A lone phenylalanine stands out among the helical residues that form this site on a methyl-accepting chemotaxis protein from Pseudomonadota. The binder is a 65-residue minibinder with three helices. All structures here are computed, and every effect on binding is a prediction drawn from the modelled interface, not a measurement.

Target: LAGTFERWHEQMISLTTQNQDMRTKNQELSAIVAHVSIVSLNASIEAARAGTAGRGFSLVASEVRGLAARSQQLSNSYRDSLNRNDLVTAATFQDIQAGGKMITAALATVETLAGQLHARIEGGAA

Starting binder: IKEEAKRLKDEAAEFAKETGDPEAYILYEALKKFEILVEEQEAQKEEFRERLRKEFGDPAYKLFQ

The predicted pose of the binder on its target:
């Protein structure tokens, strides 16, 4: 029972660590999305200056700007999901840790009662 | 998002090759970096979801997203 609690505790720490790494990578993605947005704006300006010759590139730049906007929204939603998962993990960890303390206390009581019963059997036989 | 990024990356590369326009090349490079990171994030997310399913079952899997 104690060994199971220790393994569960290690898994909770591992999940929290993985969650933190996923947050860091999401921040990196968000930075790249911001860069893509800026570059697509510059591309739109250059395409506009080219007039008819730049019309095709103007469409590409416009689509990239839309992609960047949607990607930023997804990155924000993913960050929120990671925050929610982290809070659930922390709450679960606290609940199981409290439950583990109650179980440990109950087992100590059972051991005490078993020892008292054993002593009565030994003493009664006498 | 990944498929759209790949298509737009390829279109930007075509314009860069045809015109020599530095802005098209800059857009291509930005989209290339973006495509890589999106793929990495999708893989990491799926790995995490499968780990939740394996460790805690379907209710935990469904709670993530």
């Amino acid at each position: 029972l104690a060994g199971t609690f220790e393994r569960w505790h290690e898994q909770m720490i591992s999940l929290t660590t993985q969650n933190q790494d996923m947050r860091t990578k999401n921040q990196e993605l968000s930075a790249i999305v911001a860069h893509v947005s800026i570059v697509s704006l510059n591309a739109s300006i250059e395409a506009a200056r080219a007039g008819t010759a730049g019309r095709g590139f103007s469409l590409v730049a416009s689509e990239v700007r839309g992609l960047a906007a949607r990607s930023q929204q997804l990155s924000n939603s993913y960050r929120d999901s990671l925050n929610r998962n982290d809070l659930v993990t922390a709450a679960t960890f606290q609940d199981i840790q409290a439950g583990g303390k109650m179980i440990t206390a109950a087992l100590a009581t059972v051991e005490t009662l078993a020892g008292q019963l054993h002593a009565r059997i030994e003493g009664g036989a006498a | 998002i990944k498929e759209e990024a790949k298509r737009l990356k390829d279109e930007a590369a075509e314009f860069a090759k045809e015109t020599g326009d530095p802005e098209a090349y800059i857009l291509y490079e930005a989209l290339k970096k973006f495509e890589i990171l999106v793929e990495e994030q999708e893989a990491q997310k799926e790995e995490f979801r499968e780990r939740l399913r394996k460790e805690f079952g379907d209710p935990a899997y469904k709670l993530f997203q």

Edits are always in the binder. Each mutant is built on the best design so far, initially the starting binder, and compared with it.

R7→K + E11→R + K33→L + F48→L is predicted to bind far worse. Binder R7 originally forms a salt bridge with target E63, and binder F48 lies against target Q18, M22 and N85. Leucine may cover that patch less fully, but the mutant cannot be placed reliably, so the cause stays open.

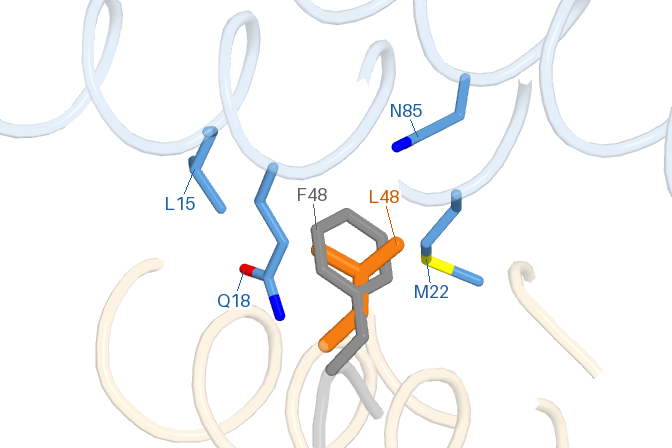
F48→L beside target L15, Q18, M22 and N85, with the old side chain gray, the new one orange and target residues blue. These views use one predicted model apiece and draw its polar contacts as dashes; only those that persist from model to model count as bonds in the text.

A5→V + K45→R + R51→I + Q65→N is expected to reduce affinity sharply. The valine reaches target L67, and the new arginine keeps contact with target Y78. Isoleucine at 51 still meets target L15 but cannot make the old hydrogen bonds to target Q11, S14 and Q18, a plausible part of the loss.

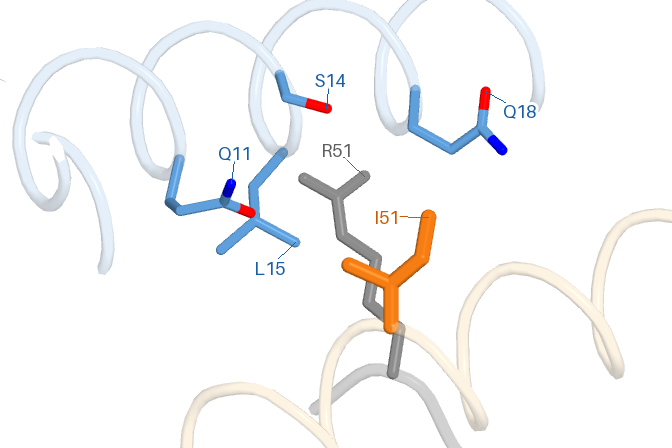
R51→I with target Q11, S14, L15 and Q18.

L8→F + I26→V + L27→F + R51→K comes out far behind in the prediction. Binder L8 and L27 both rest against target V64, and L27 also meets target V39, S40 and F57. Aromatic rings might crowd this space, though there is no dependable model of the new complex.

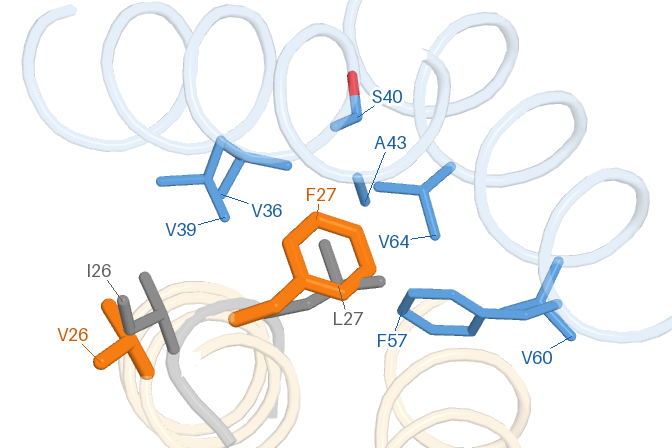
L27→F and I26→V near target V39, S40, F57 and V64.

E11→S + Q44→L + R51→E + E55→R is predicted to be highly damaging. The edits reverse charges at the end of binder helix 2, beside target Q11, and remove the group that hydrogen-bonds from binder Q44 to target D21. With the binding geometry uncertain, neither change can be singled out.

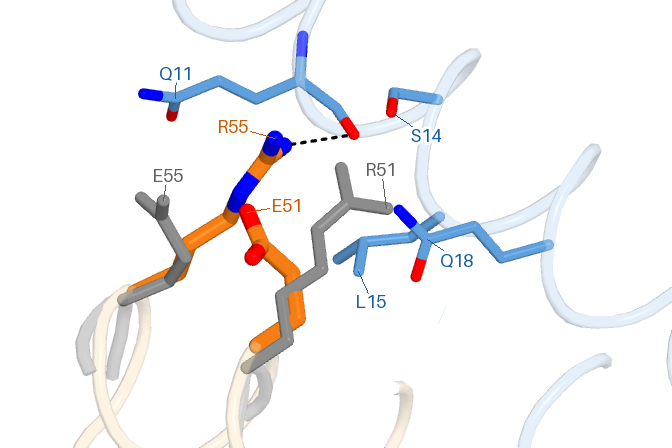
R51→E and E55→R by target Q11, S14, L15 and Q18.

R7→Q + D21→E + K45→M + E47→M is predicted to bind more weakly. Methionine at 45 adds target M22 and L82 to the existing Y78 contact. However, the salt bridge to target E63 disappears, and binder E11, E21 and E23 now sit near target E63 or E46. Repulsion may outweigh the extra packing.

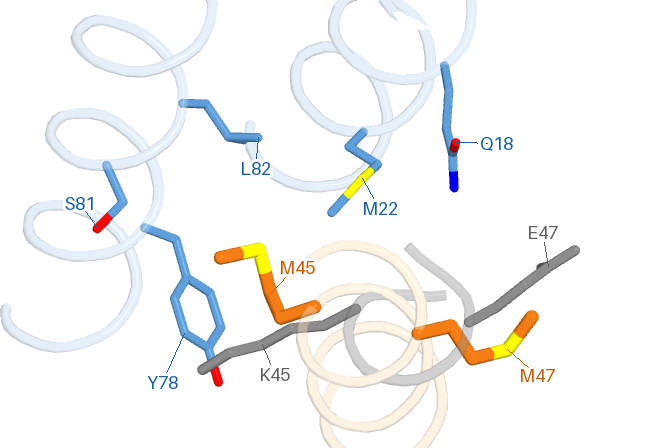
K45→M and E47→M with target Q18, M22, Y78 and L82.

For F15→M + L37→I + K45→L + F48→G, predicted binding is much worse, and no clear docking emerges. Binder F15 loses the ring that covers target G56 and F57, while glycine at 48 offers target M22 no side chain and tends to destabilize helices.

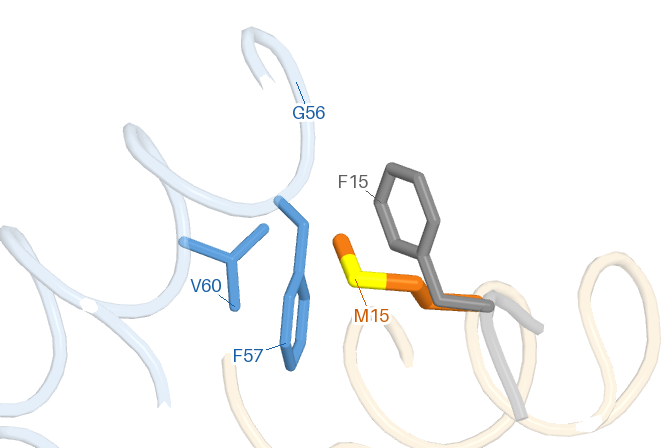
F15→M next to target G56, F57 and V60.

I1→L + A24→L is expected to reduce affinity greatly. Binder I1 starts against target L67 and L74, and the small binder A24 against target F57. The first swap is conservative, so crowding at 24 seems the likelier problem, although the mutant's position is too uncertain to confirm it.

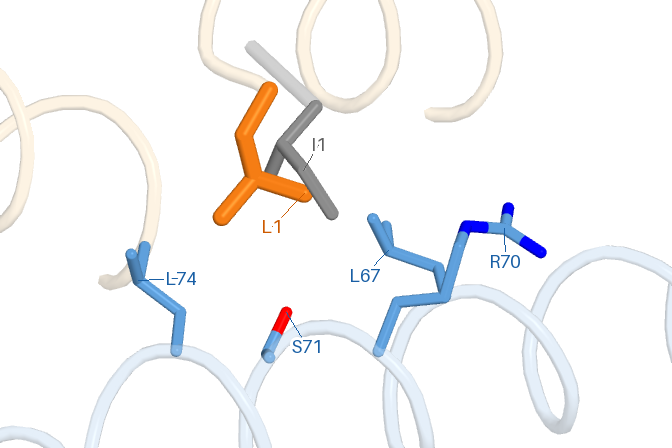
I1→L among target L67, R70, S71 and L74.

I1→V + A24→L + R51→Y + E55→Q is predicted to bind far more weakly, again without a trustworthy arrangement. It repeats the leucine facing target F57 and also replaces the arginine that bonds to target Q11, S14 and Q18. Either could contribute.

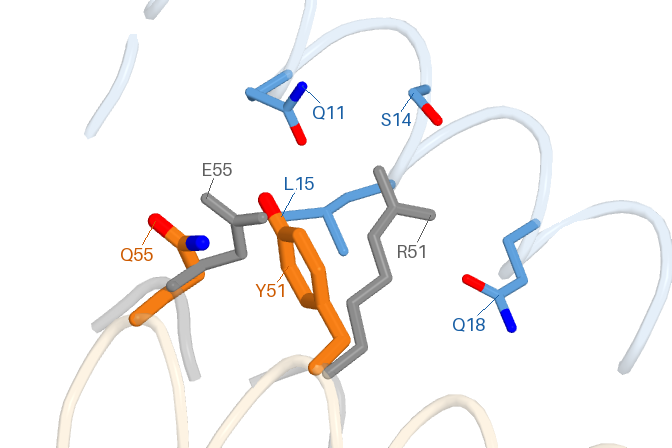
R51→Y and E55→Q near target Q11, S14, L15 and Q18.

With L27→I + K45→A + L52→M + F64→W, the prediction falls far behind. Isoleucine branches closer to the backbone than leucine and may fit poorly between target V39 and V64. Tryptophan enlarges a ring already against target S81, L82 and N85. The new contacts remain unresolved.

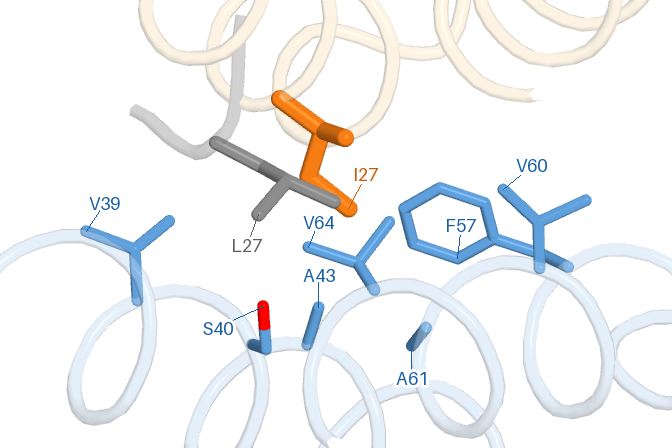
L27→I amid target V39, S40, F57 and V64.

A5→V + F34→L + R51→H + L52→I is predicted to be tolerated, with about the same binding, and is not carried forward. Leucine at 34 gives up target L29, V33, L67 and S71, keeps I32 and gains V36, while the new valine picks up L67. Histidine preserves hydrogen bonds to target Q11 and Q18, suggesting that arginine is not the only workable residue at 51.

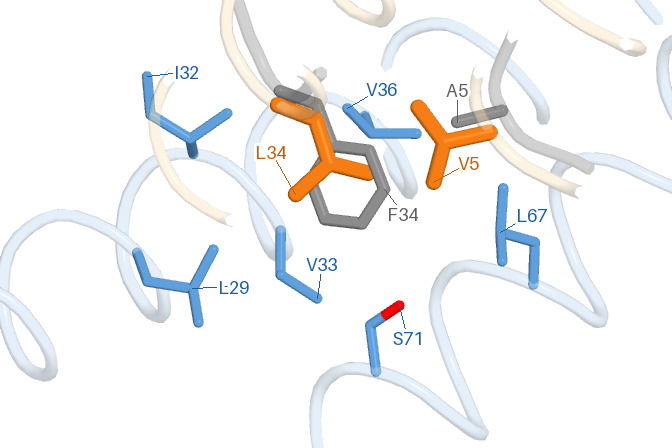
F34→L and A5→V with target L29, I32, V36 and L67.

L8→H + D21→F + L27→S + Q44→Y is predicted to be severely damaging. Polar side chains replace the binder leucines that cover target V64, probably leaving a hydrophobic surface poorly matched. No reliable complex is available to check this.

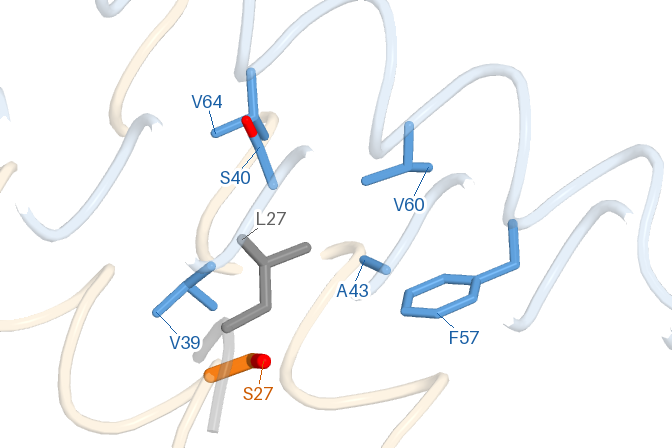
L27→S facing target V39, S40, F57 and V64.

F15→Y + A24→V + V38→I + Q65→W is predicted to bind much worse. Tyrosine and valine both retain contact with target F57, the tyrosine trading target G56 for V60, and the other new side chains only graze the target. These contacts do not explain so large a drop.

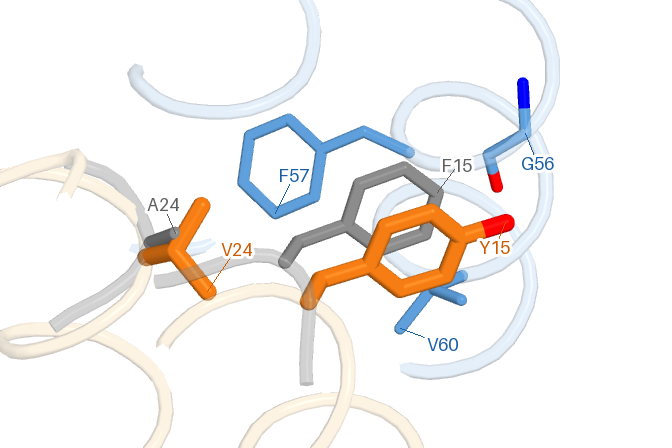
F15→Y and A24→V around target G56, F57 and V60.

E11→L + A24→F comes out far behind in the prediction, with no settled binding mode. Leucine would seem to suit target V60, which binder E11 touches. Suspicion therefore falls on the bulky ring at 24, where alanine already reaches target F57.

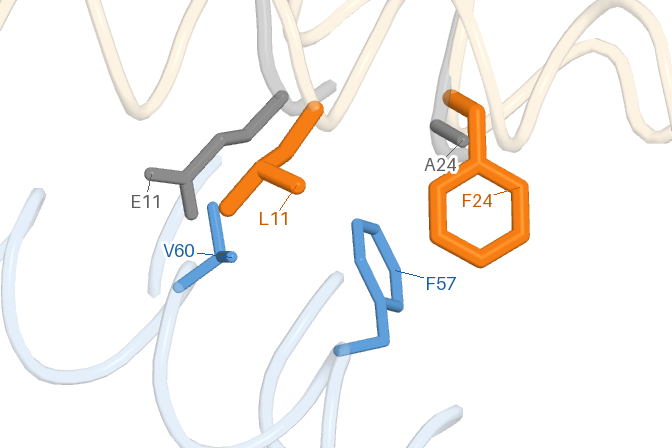
A24→F and E11→L by target F57 and V60.

A steep loss of affinity is expected for E23→V + I26→V + L52→F + E55→K. The valines shorten side chains that meet target E46 and V39, and they favor helices less. Because the mutant's placement is doubtful, this explanation is tentative.

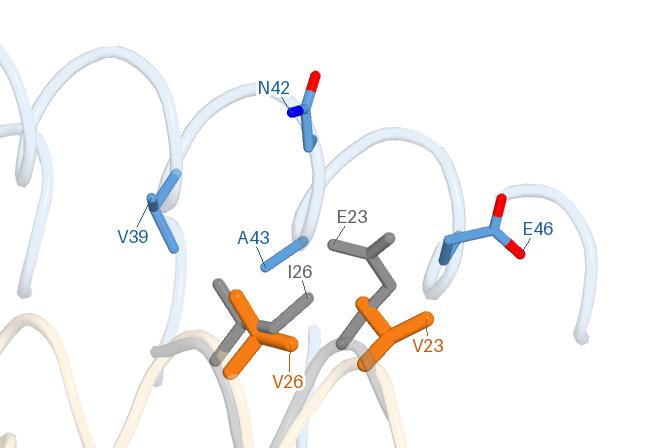
E23→V and I26→V near target V39, N42, A43 and E46.

E23→Q + K45→R + R51→I + L63→E is predicted to bind worse. Glutamine removes a negative charge beside target E46 and adds contact with target N42, which looks favorable. Yet isoleucine at 51 again forfeits the hydrogen bonds to target Q11, S14 and Q18, possibly the greater effect.

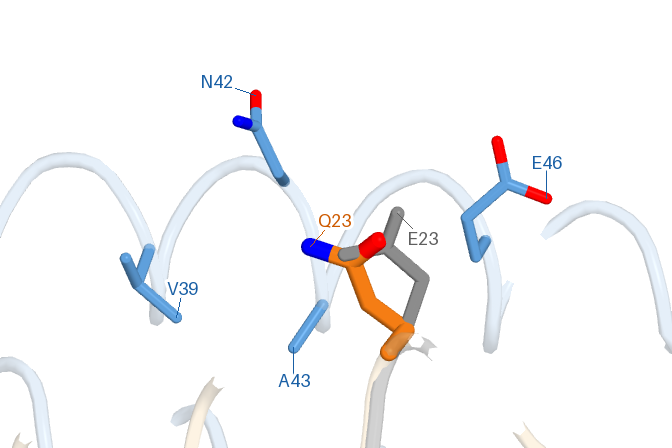
E23→Q with target V39, N42, A43 and E46.

I1→F + E23→M + A24→V + F34→Y is predicted to be very damaging and yields no convincing complex. Tyrosine brings a hydroxyl to the largely nonpolar patch of target L29, I32, V33 and L67, and binder position 24 again grows beside target F57.

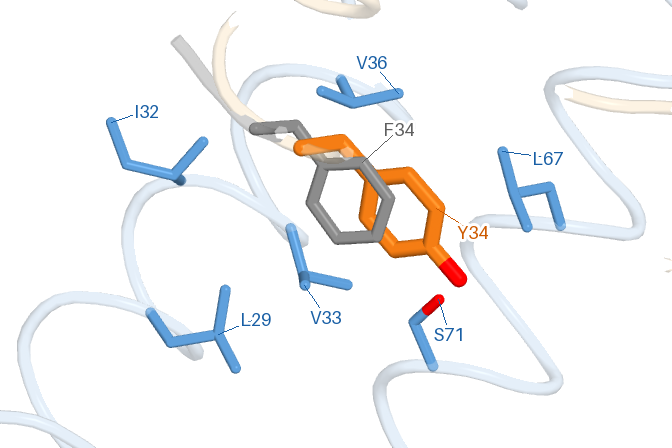
F34→Y among target L29, I32, V33 and L67.

A5→I + F34→L + L37→A + K45→R is predicted to bind more tightly and becomes the best design so far. Isoleucine rests against target L67, which alanine only brushed. Leucine at 34 meets target I32 and V36, alanine at 37 largely withdraws from target E28, L29 and I32, and arginine keeps target Y78. Binder A30 also gains target V39. Smaller side chains may let helix 2 settle closer, but no single edit can be credited.

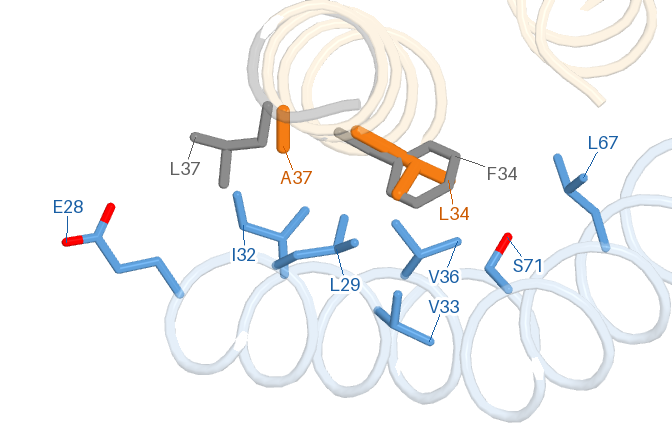
F34→L and L37→A with target E28, L29, I32 and V36.

Added to that design, Q41→M + Q44→M is expected to enhance affinity, and both edits are kept. The glutamines' hydrogen bonds to target N26 and D21 are lost. In exchange, both methionines lie along target M22 and K25, with binder M41 still touching target N26 and Y78, and binder E40 forms a salt bridge with target K25. Flexible nonpolar chains probably suit this patch because even lysine offers a hydrocarbon stem.

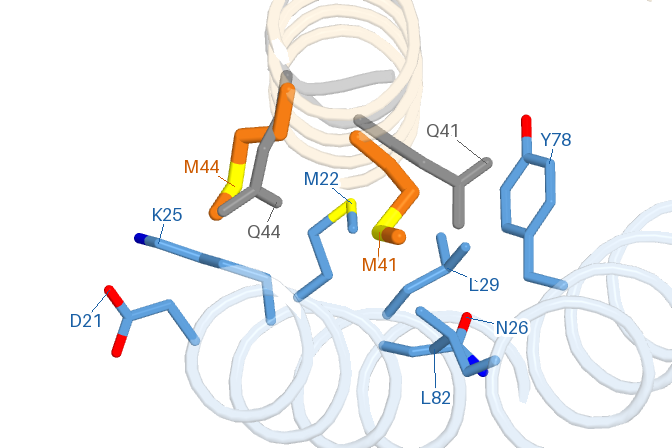
Q41→M and Q44→M against target D21, M22, K25, N26 and Y78.

E47→D + K62→E leaves predicted binding essentially unchanged and is not adopted. Aspartate turns a glancing contact with target Q18 into a hydrogen bond, apparently worth little, while binder position 62 has no lasting target contact before or after.

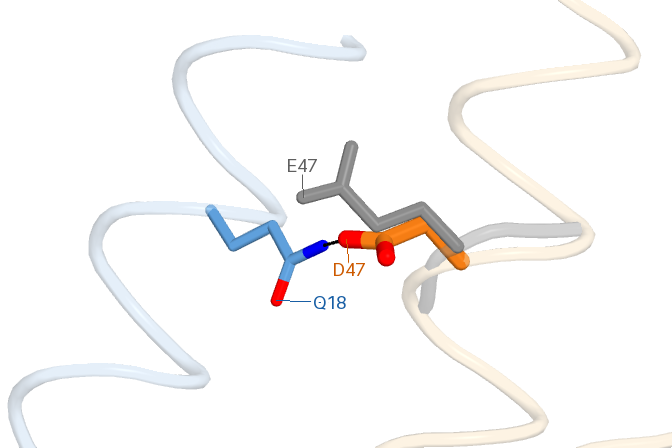
E47→D beside target Q18.

The best design overall carries A5→I + F34→L + L37→A + Q41→M + Q44→M + K45→R. It is predicted to bind better than the start, with a confidently modelled interface.

Final binder: IKEEIKRLKDEAAEFAKETGDPEAYILYEALKKLEIAVEEMEAMREEFRERLRKEFGDPAYKLFQ

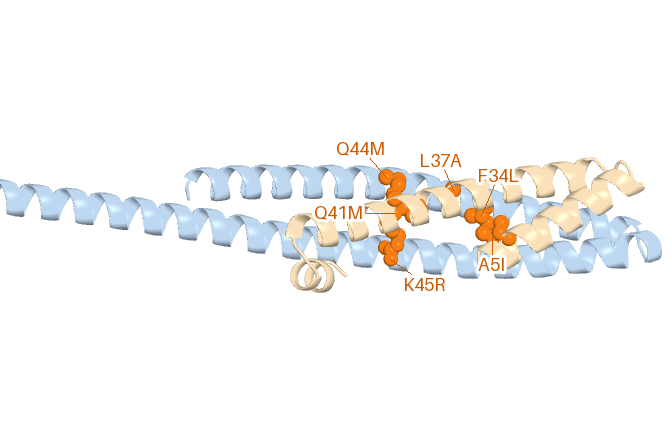
The final complex, with the target pale blue, the binder pale orange and side chains that differ from the start as orange spheres.

The predictions favor a long hydrophobic strip with closely fitted side chains, though grouped edits make each position's role an inference. Around target F57 and V64, the binder keeps F15, a small A24 and leucines at 8, 27 and 31. Isoleucines at binder 1 and 5 cover target L67, while L34 and A37 suit the stretch from target L29 to V36. Methionines at binder 41 and 44 fit target M22 and K25, and binder F48, F56 and F64 extend the strip toward target L15 and N85.

Polar partners complete the favored interface: binder R7 for target E63, binder E4 for target R70, binder E40 for target K25, and a hydrogen-bonding residue at binder 51, such as arginine or histidine, for target Q11 and Q18. The predictions argue against enlarging binder A24, replacing binder L27, putting a purely nonpolar residue at 51, or bringing acidic groups closer to target E46 and E63.